Side-chain requirements of a minibinder directed at a JmjC domain-containing protein

The starting design was a helical minibinder of 80 residues, set with its second and third helices against a surface made mostly of loops. That surface belonged to the target, a JmjC domain-containing protein from Alphaproteobacteria, possibly represented here by a single domain.

Target sequence: MSGTRKTDVLSKFSTPIWIGEVDNAESINKNILEYINVIKKENPQGLSKSNQLGWHSPDLDLKNEVIKNFFYNISPMIKEVSDDMRWDLSGFEIKVSSCWSIINKKFASNAGHIHANSLISSAYYVQIGKDCGNIVFDDPRPGAVVKKHKYTKVGDWNQGNVSIEPKEGLLVMFPSYLTHYVQPNMSDKERIILSFNLDIIKKNDQ

Starting design: MSKEEFNKNGFGEYYKAFKLHLQQVETAREEAERGGPLKEFDKLKRNAKVFFDYLSNKEDFSKKQKEEVKKIYEKIKKIR

A model of the two together, with the target as the first chain:
Amino acid sequence: MSGTRKTDVLSKFSTPIWIGEVDNAESINKNILEYINVIKKENPQGLSKSNQLGWHSPDLDLKNEVIKNFFYNISPMIKEVSDDMRWDLSGFEIKVSSCWSIINKKFASNAGHIHANSLISSAYYVQIGKDCGNIVFDDPRPGAVVKKHKYTKVGDWNQGNVSIEPKEGLLVMFPSYLTHYVQPNMSDKERIILSFNLDIIKKNDQ
Amino acid sequence: MSKEEFNKNGFGEYYKAFKLHLQQVETAREEAERGGPLKEFDKLKRNAKVFFDYLSNKEDFSKKQKEEVKKIYEKIKKIR
């Protein structure tokens, strides 16, 4: 009902973060947990980490039935990312270039940044506990160190980072260039995630 | 405070973890002074607040235990 606006706002250089709950997550997560536990039993050291870091799986087998079922169930969400990005996939296809799991016990933090040569990176929450730590994304723009004044309320342009609270079955997808970190897990319950990277590759002429 | 009082309800493990975090903040500040990434220092200081908020509000920690947590956090805040 109020007054006429004098200016238009051109909002540019935004960074997308896709967040959604995966259908049937309880069943999917039960199978993922079982699979990851087998892999951890066979490779209890995982990839090389500090004593305070969590367990990082080797690259997961994309042909494994549990992993195939996971990607089958999230394929509509991956399509939404592609549609939102307006990618022209003529002659190209989206490929999962890597997939791994991280188990973060109490106090684990600073899980490695995803600096893959890929377009999209992700975190999917298989198991969490209360206060298990949020994923935090920093404003990716170079030189985004600005003088700040206090705000009357949170707005679209006044935040230098964004924090996402985990939920079992939540999938977070984001551009791989987006700097992020994970807050310490203060829970006695391990935080278990599945992560993957997406790339676009040229189709073979077959 | 006795060793038994200090370690009650698992405090010793949390205290050790927070002390290690202080060391990480100190190291990141030194690296930033030598041209290293200032963003890593900023992230570590934000994580220190997560430790502090959790530990200072933990219901089964005593006032004396929470005072030890506050001492660590005050040291971290002084690092600029």
């Amino acid at each position: 009902m109020s007054g006429t606006r004098k200016t238009d706002v051109l909002s540019k250089f935004s960074t997308p973060i896709w967040i959604g709950e995966v259908d049937n997550a309880e069943s999917i997560n039960k199978n993922i947990l079982e699979y990851i536990n087998v892999i951890k039993k066979e490779n209890p050291q995982g990839l090389s980490k500090s004593n305070q870091l969590g367990w990082h799986s080797p690259d997961l087998d994309l042909k494994n039935e549990v992993i195939k079922n996971f990607f089958y169930n999230i394929s509509p969400m991956i399509k939404e990312v592609s549609d939102d990005m307006r990618w022209d996939l003529s002659g190209f296809e989206i490929k999962v270039s890597s997939c791994w799991s991280i188990i973060n016990k109490k106090f684990a933090s600073n899980a490695g940044h995803i600096h893959a040569n890929s377009l999209i990176s992700s975190a999917y929450y298989v198991q969490i506990g209360k206060d298990c730590g949020n994923i935090v994304f920093d404003d990716p723009r170079p030189g985004a160190v600005v003088k700040k004044h206090k705000y009357t309320k949170v707005g679209d342009w006044n935040q230098g980072n964004v924090s996402i609270e985990p939920k079992e079955g939540l999938l977070v997808m984001f551009p791989s260039y987006l700097t992020h970190y994970v807050q310490p897990n203060m829970s006695d319950k391990e935080r278990i995630i599945l992560s993957f990277n997406l790339d676009i590759i040229k189709k073979n002429d077959q | 405070m006795s060793k038994e009082e200090f370690n009650k309800n698992g405090f010793g493990e949390y205290y050790k973890a927070f002390k290690l975090h202080l060391q990480q903040v100190e190291t990141a500040r030194e690296e930033a002074e030598r041209g290293g990434p200032l963003k890593e220092f900023d992230k570590l200081k934000r994580n220190a607040k997560v430790f502090f908020d959790y530990l200072s509000n933990k219901e089964d920690f005593s006032k004396k235990q929470k005072e030890e947590v506050k001492k660590i956090y005050e040291k971290i805040k002084k690092i600029r």

From helix 2 of the binder, Glu13, Tyr14 and Ala17 gathered around target Phe107, and Tyr14 hydrogen-bonded to target Lys106. On helix 3, Lys43, Arg46 and Asn47 lay against the target's strand residue Tyr181, with Arg46 also forming a salt bridge to target Asp138. Further along, binder Val50, Phe51 and Tyr54 together covered the target's loop residues Gln183, Pro184, Met186 and Asp131.

All structures and effects on binding were computed rather than measured, and may be mistaken. Each mutant was made from the best design so far, called the current lead, and compared with it.

1. L20V/K43H raised computed binding and became the current lead. Binder Lys43 had only rested on target Tyr181, whereas histidine kept that contact and hydrogen-bonded to target Asp138. Its compact polar ring plausibly suited a site offering both an aromatic face and a carboxylate. Position 20, on helix 2, made no lasting contact, although its contribution could not be separated.

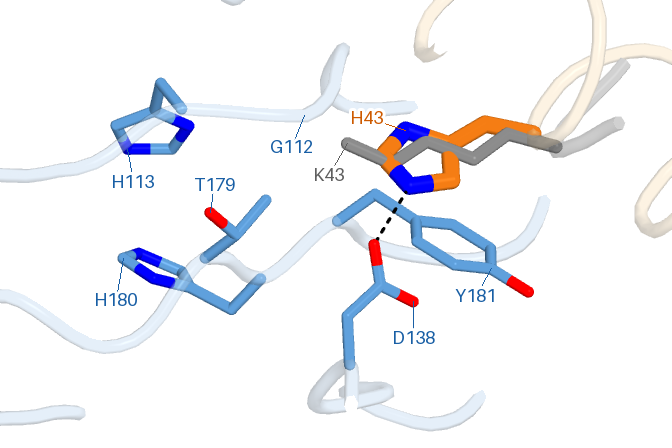
K43H beside target Asp138 and Tyr181, with the old side chain in gray, the new one in orange and target residues in blue. Throughout, dashed lines are the polar contacts of just the one model drawn; only those that persist from model to model count as bonds in the text.

2. E13L/A17L/F51L was predicted to be strongly deleterious, and the mutant could not be placed reliably on the target. All three original residues had touched target Phe107, and binder Glu13 had also paired with target Lys106. Hydrophobic character alone was apparently not enough around this ring.

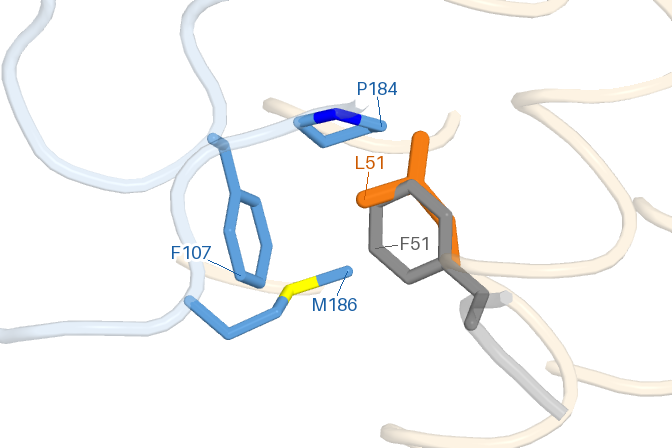
F51L with target Phe107, Pro184 and Met186.

3. With E13W/Y54A, predicted affinity was far lower. No dependable binding geometry emerged. Tryptophan removed the charge facing target Lys106, and alanine removed the ring that had covered target Asp131 and Met186, so either edit could have been responsible.

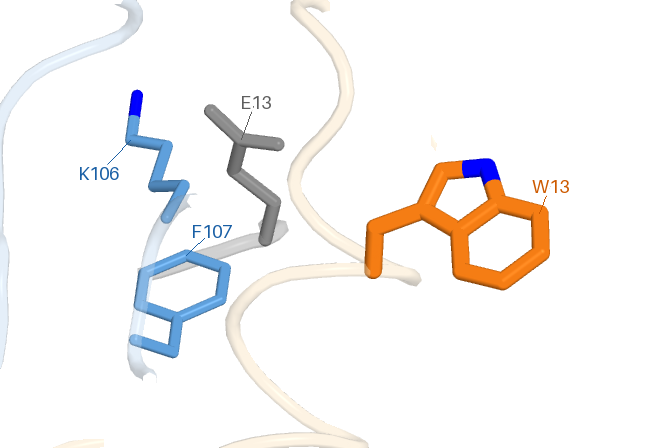
E13W next to target Lys106 and Phe107.

4. Y14A/R46N was predicted to be neutral and was not kept. Binder Ala14 gave up the tyrosine's contacts with target Lys106 and Met186 and only grazed Phe107. Binder Asn46 hydrogen-bonded to target Tyr181, while the arginine's salt bridge to Asp138 disappeared, as did that between binder Glu13 and target Lys106. Either these interactions were dispensable, or one edit offset the other.

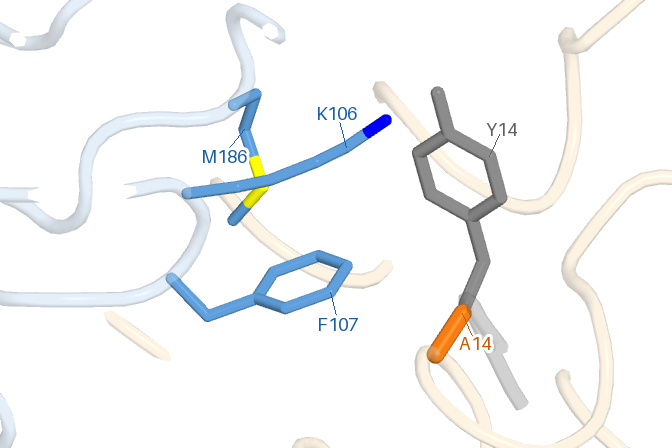
Y14A with target Lys106, Phe107 and Met186.

5. Computed binding fell sharply for A17L/R46Y/V50M, whose position on the target was uncertain. Binder Ala17 had sat against target Phe107, and binder Val50 against target Gln183 and Pro184. Longer side chains may have disturbed those fits, though the tyrosine introduced near target Tyr181 could also have interfered.

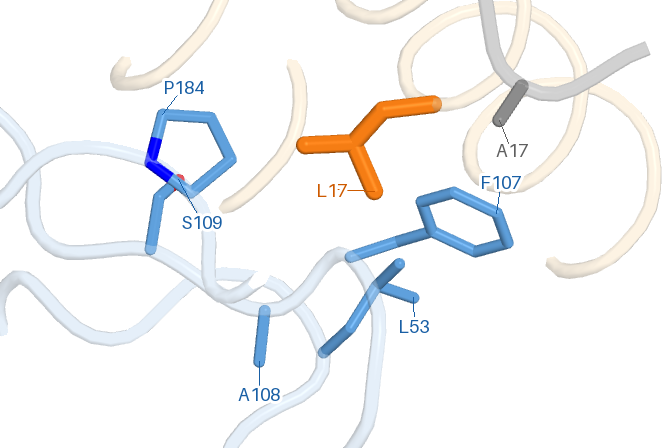
A17L among target Leu53, Phe107, Ser109 and Pro184.

6. E40L/N47E lowered predicted affinity. Binder position 40 only brushed target Gln52 with either side chain. Binder Glu47 gained a hydrogen bond to target Ser109 but left Tyr181, and binder His43 lost its hold on target Asp138. The new interactions, including a hydrogen bond from binder Tyr54 to target Asp131, seemingly did not compensate.

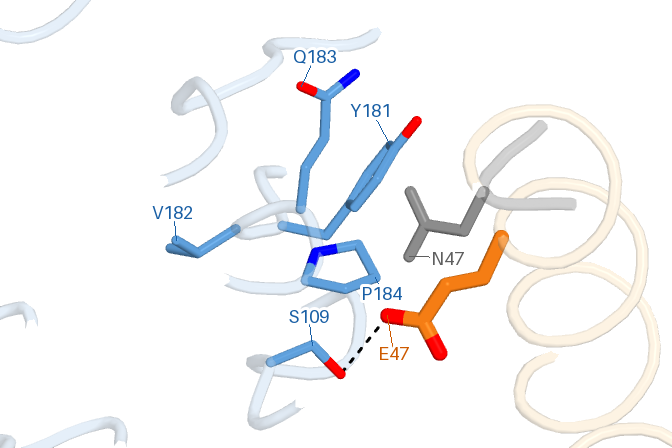
N47E with target Ser109, Tyr181 and Pro184.

7. V20E/R46A was predicted to be beneficial, and both edits were carried forward. Binder Ala46 surrendered the salt bridge to target Asp138 and scarcely reached Tyr181, while position 20 stayed out of the interface. The contacts did not explain the gain. A long, flexible arginine may have offered little where binder His43 already engaged the same aspartate, or Glu20 may have acted indirectly.

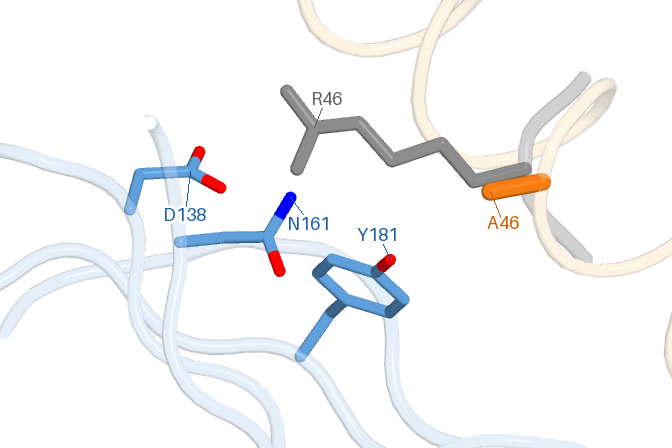
R46A near target Asp138, Asn161 and Tyr181.

8. For N47H/F51M, predicted affinity was much lower. Binder His47 reached target Tyr181 as well as Pro184, but neighbouring His43 fitted less closely against target Asp138. Binder Met51 retained target Pro184 and Met186 while losing Phe107. Extra bulk at 47 and the exchange of a rigid ring for a flexible chain at 51 were both plausible causes.

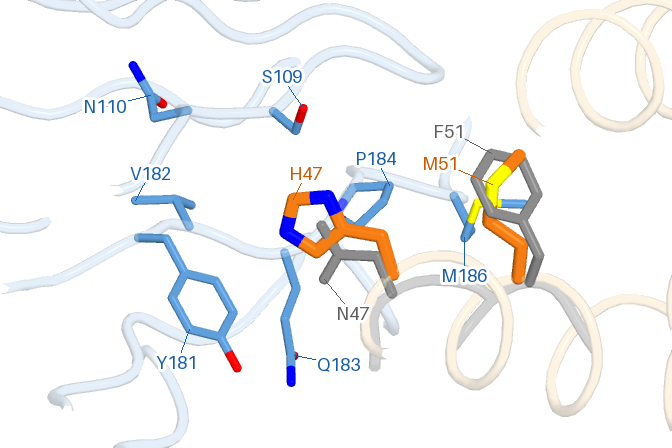
N47H/F51M with target Tyr181, Pro184 and Met186.

9. A17F/N47Q sent computed binding steeply down. Both binder side chains kept their earlier partners, with Phe17 adding target Leu53 and Gln47 adding target Tyr181. Lost contact therefore could not account for the result, and the larger residues may have fitted poorly into spaces suited to alanine and asparagine.

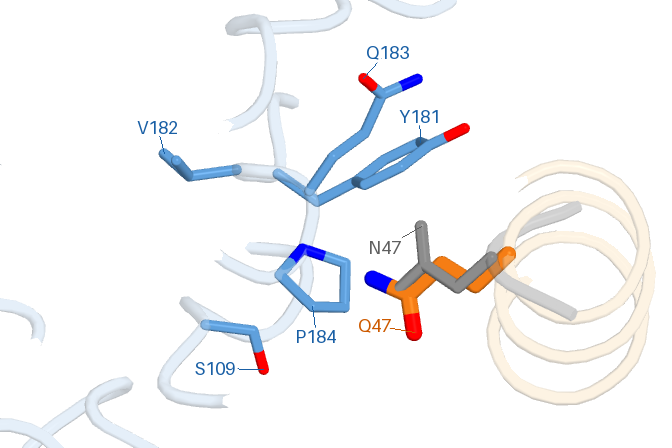
N47Q alongside target Ser109 and Tyr181 through Pro184.

10. H43E/N47Y was strongly deleterious in the prediction, which yielded no trustworthy arrangement of the complex. Glutamate at binder position 43 would have brought a negative charge to target Asp138, the histidine's former hydrogen-bond partner. Tyrosine at 47 would probably have crowded the region around target Pro184.

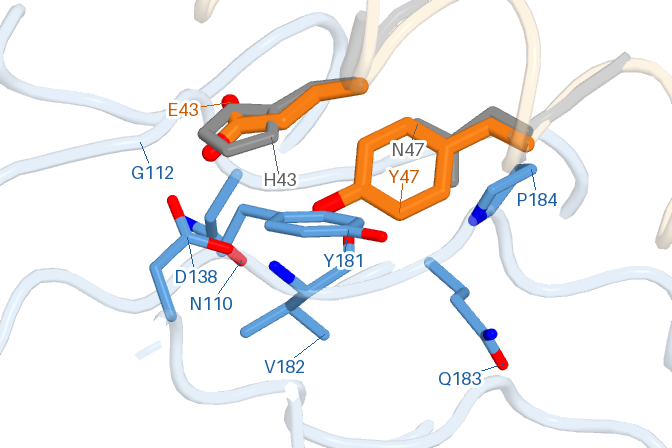
H43E/N47Y laid onto the earlier design's pose, with target Asp138, Tyr181 and Pro184.

11. Computed binding went down with K39E/A46S/L55Y. On helix 3, Lys39 had lightly touched target Thr179, and its replacement put a like charge near target Asp138. Binder Ser46 hydrogen-bonded to target Tyr181, while Tyr55 found no stable partner. Repulsion may have contributed, as may the accompanying loss of polar bonds from binder Glu13 and Tyr14 to target Lys106.

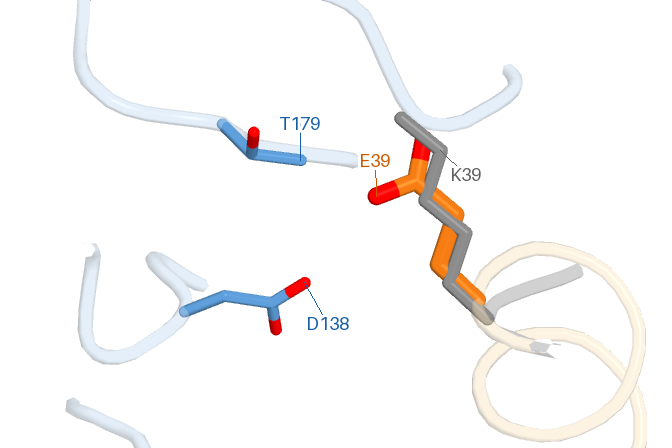
K39E with target Asp138 and Thr179.

12. L38K/H43K was predicted to be deleterious. The restored binder Lys43 lay against target Tyr181 but lacked the histidine's hydrogen bond and close fit to Asp138. Because position 38, on helix 3, was clear of the target before and after, the change at 43 was the likelier cause.

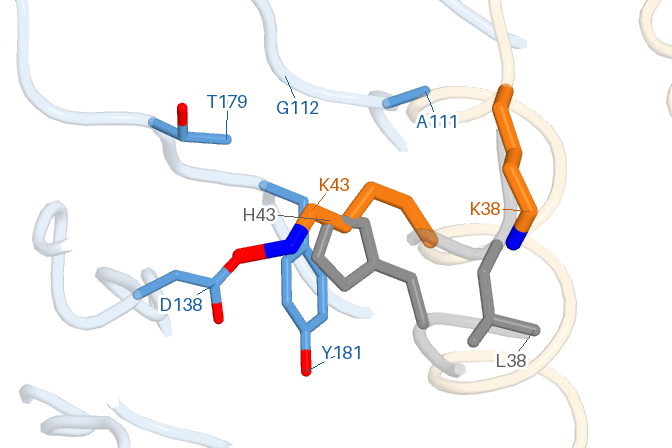
L38K/H43K with target Asp138, Thr179 and Tyr181.

13. K39E/H43K gave lower predicted affinity. Binder Glu39 only skimmed target Gly112 and Thr179, and this time Lys43 did form a salt bridge with target Asp138. Together with mutants 1 and 12, this suggested that histidine's shape and hydrogen bonding served the site better than a flexible positive charge.

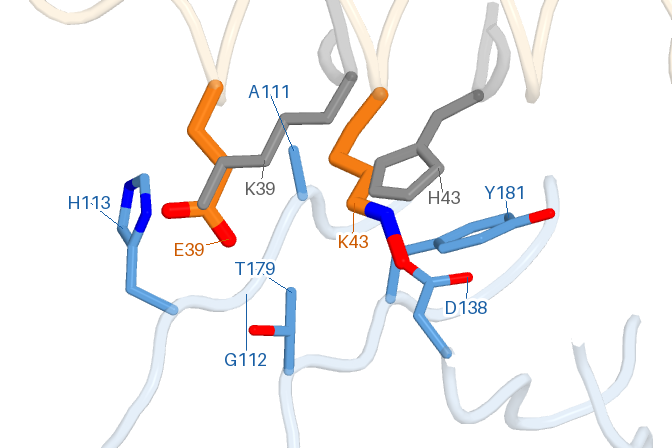
K39E/H43K near target Gly112, Asp138, Thr179 and Tyr181.

14. V50D/Y54I produced a large drop in computed binding. Binder Asp50 hydrogen-bonded to target Gln183, where valine had simply rested, and binder Ile54 still met target Asp131 and Met186. With the partners preserved, the cost may have come from stripping water from a carboxylate, or from replacing a broad ring with a branched chain.

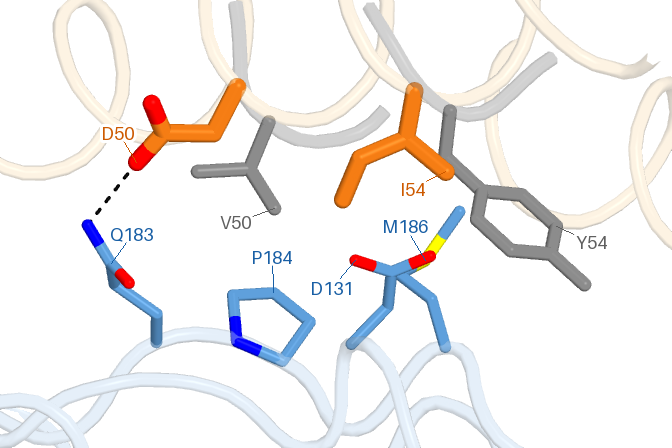
V50D/Y54I with target Asp131, Gln183, Pro184 and Met186.

15. For E13Y/V50Y, predicted affinity was lower. Binder Tyr13 stayed against target Lys106 and Phe107 but could not form the salt bridge. Binder Tyr50 spread onto target Pro184 and Met186, which lost contact with binder Phe51 and Tyr14, respectively. The new ring may thus have gained surface at its neighbours' expense.

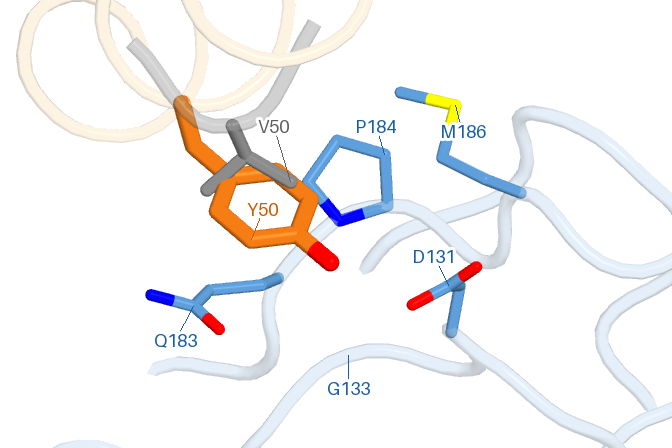
V50Y among target Asp131, Gln183, Pro184 and Met186.

16. Computed binding went up with E33K/L38E/L55M, which became the current lead. Binder positions 33, on helix 2, and 38, on helix 3, had no persistent contact with the target, and Met55 lost the leucine's faint touch on target Met186. Binder Val50 now reached that methionine. A subtle shift in helix seating or surface charge was possible, but the edited residues' contacts offered no explanation.

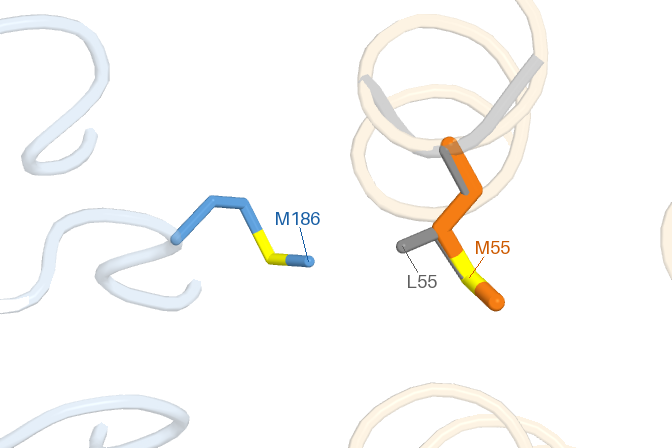
L55M and target Met186.

17. H43F/V50R was predicted to be highly deleterious. Binder Phe43 lay against target Asn110, Ala111 and Tyr181 but could not hydrogen-bond to Asp138. Binder Arg50 kept the valine's partners and added hydrogen bonds to the backbone of target Asp131 and Pro184, while binder Asn47 left target Tyr181. Losing the polar ring at 43, or confining a long charged chain at 50, presumably outweighed the additions.

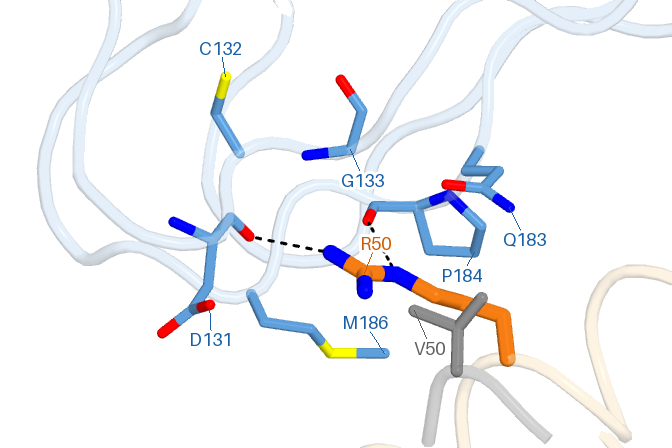
V50R with target Asp131, Gln183, Pro184 and Met186.

18. E13A/Y14L reduced predicted affinity. Binder Ala13 no longer engaged the target, and Leu14 retained only target Phe107, so both the salt bridge and the hydrogen bond to target Lys106 were gone. Mutant 4 had lost those bonds with no net predicted penalty, which hinted that Glu13's contact with the target's Phe107 ring also mattered.

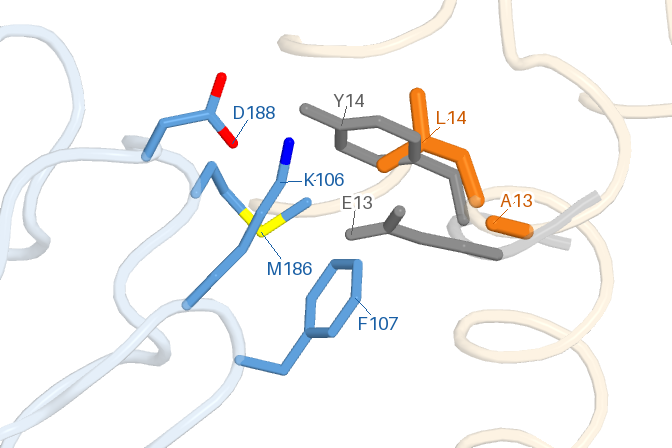
E13A/Y14L with target Lys106, Phe107, Met186 and Asp188.

The best design overall was mutant 16, which differed from the start by L20E/E33K/L38E/K43H/R46A/L55M. Its predicted affinity was far higher than that of the starting design, and its interface was modelled with confidence.

Final design: MSKEEFNKNGFGEYYKAFKEHLQQVETAREEAKRGGPEKEFDHLKANAKVFFDYMSNKEDFSKKQKEEVKKIYEKIKKIR

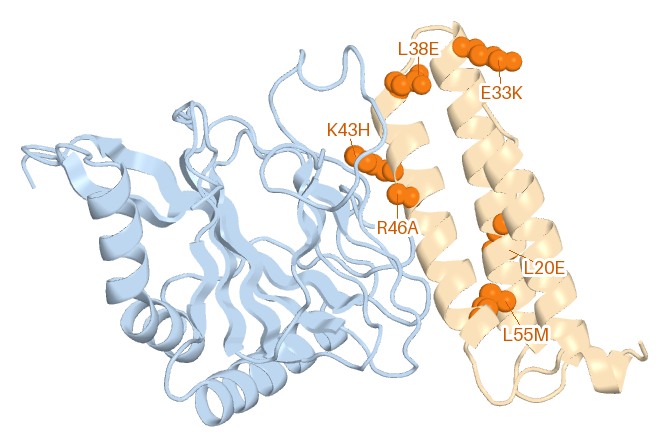
The final complex, with the target in pale blue, the binder in pale orange and side chains that differ from the start as orange spheres.

Because every mutant combined edits, the preferences at individual positions remained inferences. On helix 3 of the binder, the predictions favored histidine at 43, able both to lie on target Tyr181 and to hydrogen-bond to Asp138, and a compact, neutral asparagine at 47 against target Tyr181 and Pro184. The target loop bearing Gln183, Pro184 and Met186 was best served by a small hydrophobic valine at binder position 50, followed by the aromatic Phe51 and Tyr54. On helix 2, the favored arrangement was a small Ala17 against target Phe107, with binder Glu13 spanning that ring and target Lys106. Binder Tyr14 shared this patch, although the evidence for needing it was weaker, and alanine sufficed at 46.

The predictions argued against larger residues at binder positions 17, 47 and 50, charge at 50, an acid at 39 or 43 near target Asp138, and removal of the rings at 51 and 54. Added hydrogen bonds or salt bridges did not reliably raise computed binding, which appeared to depend more on each side chain fitting without disturbing its neighbours.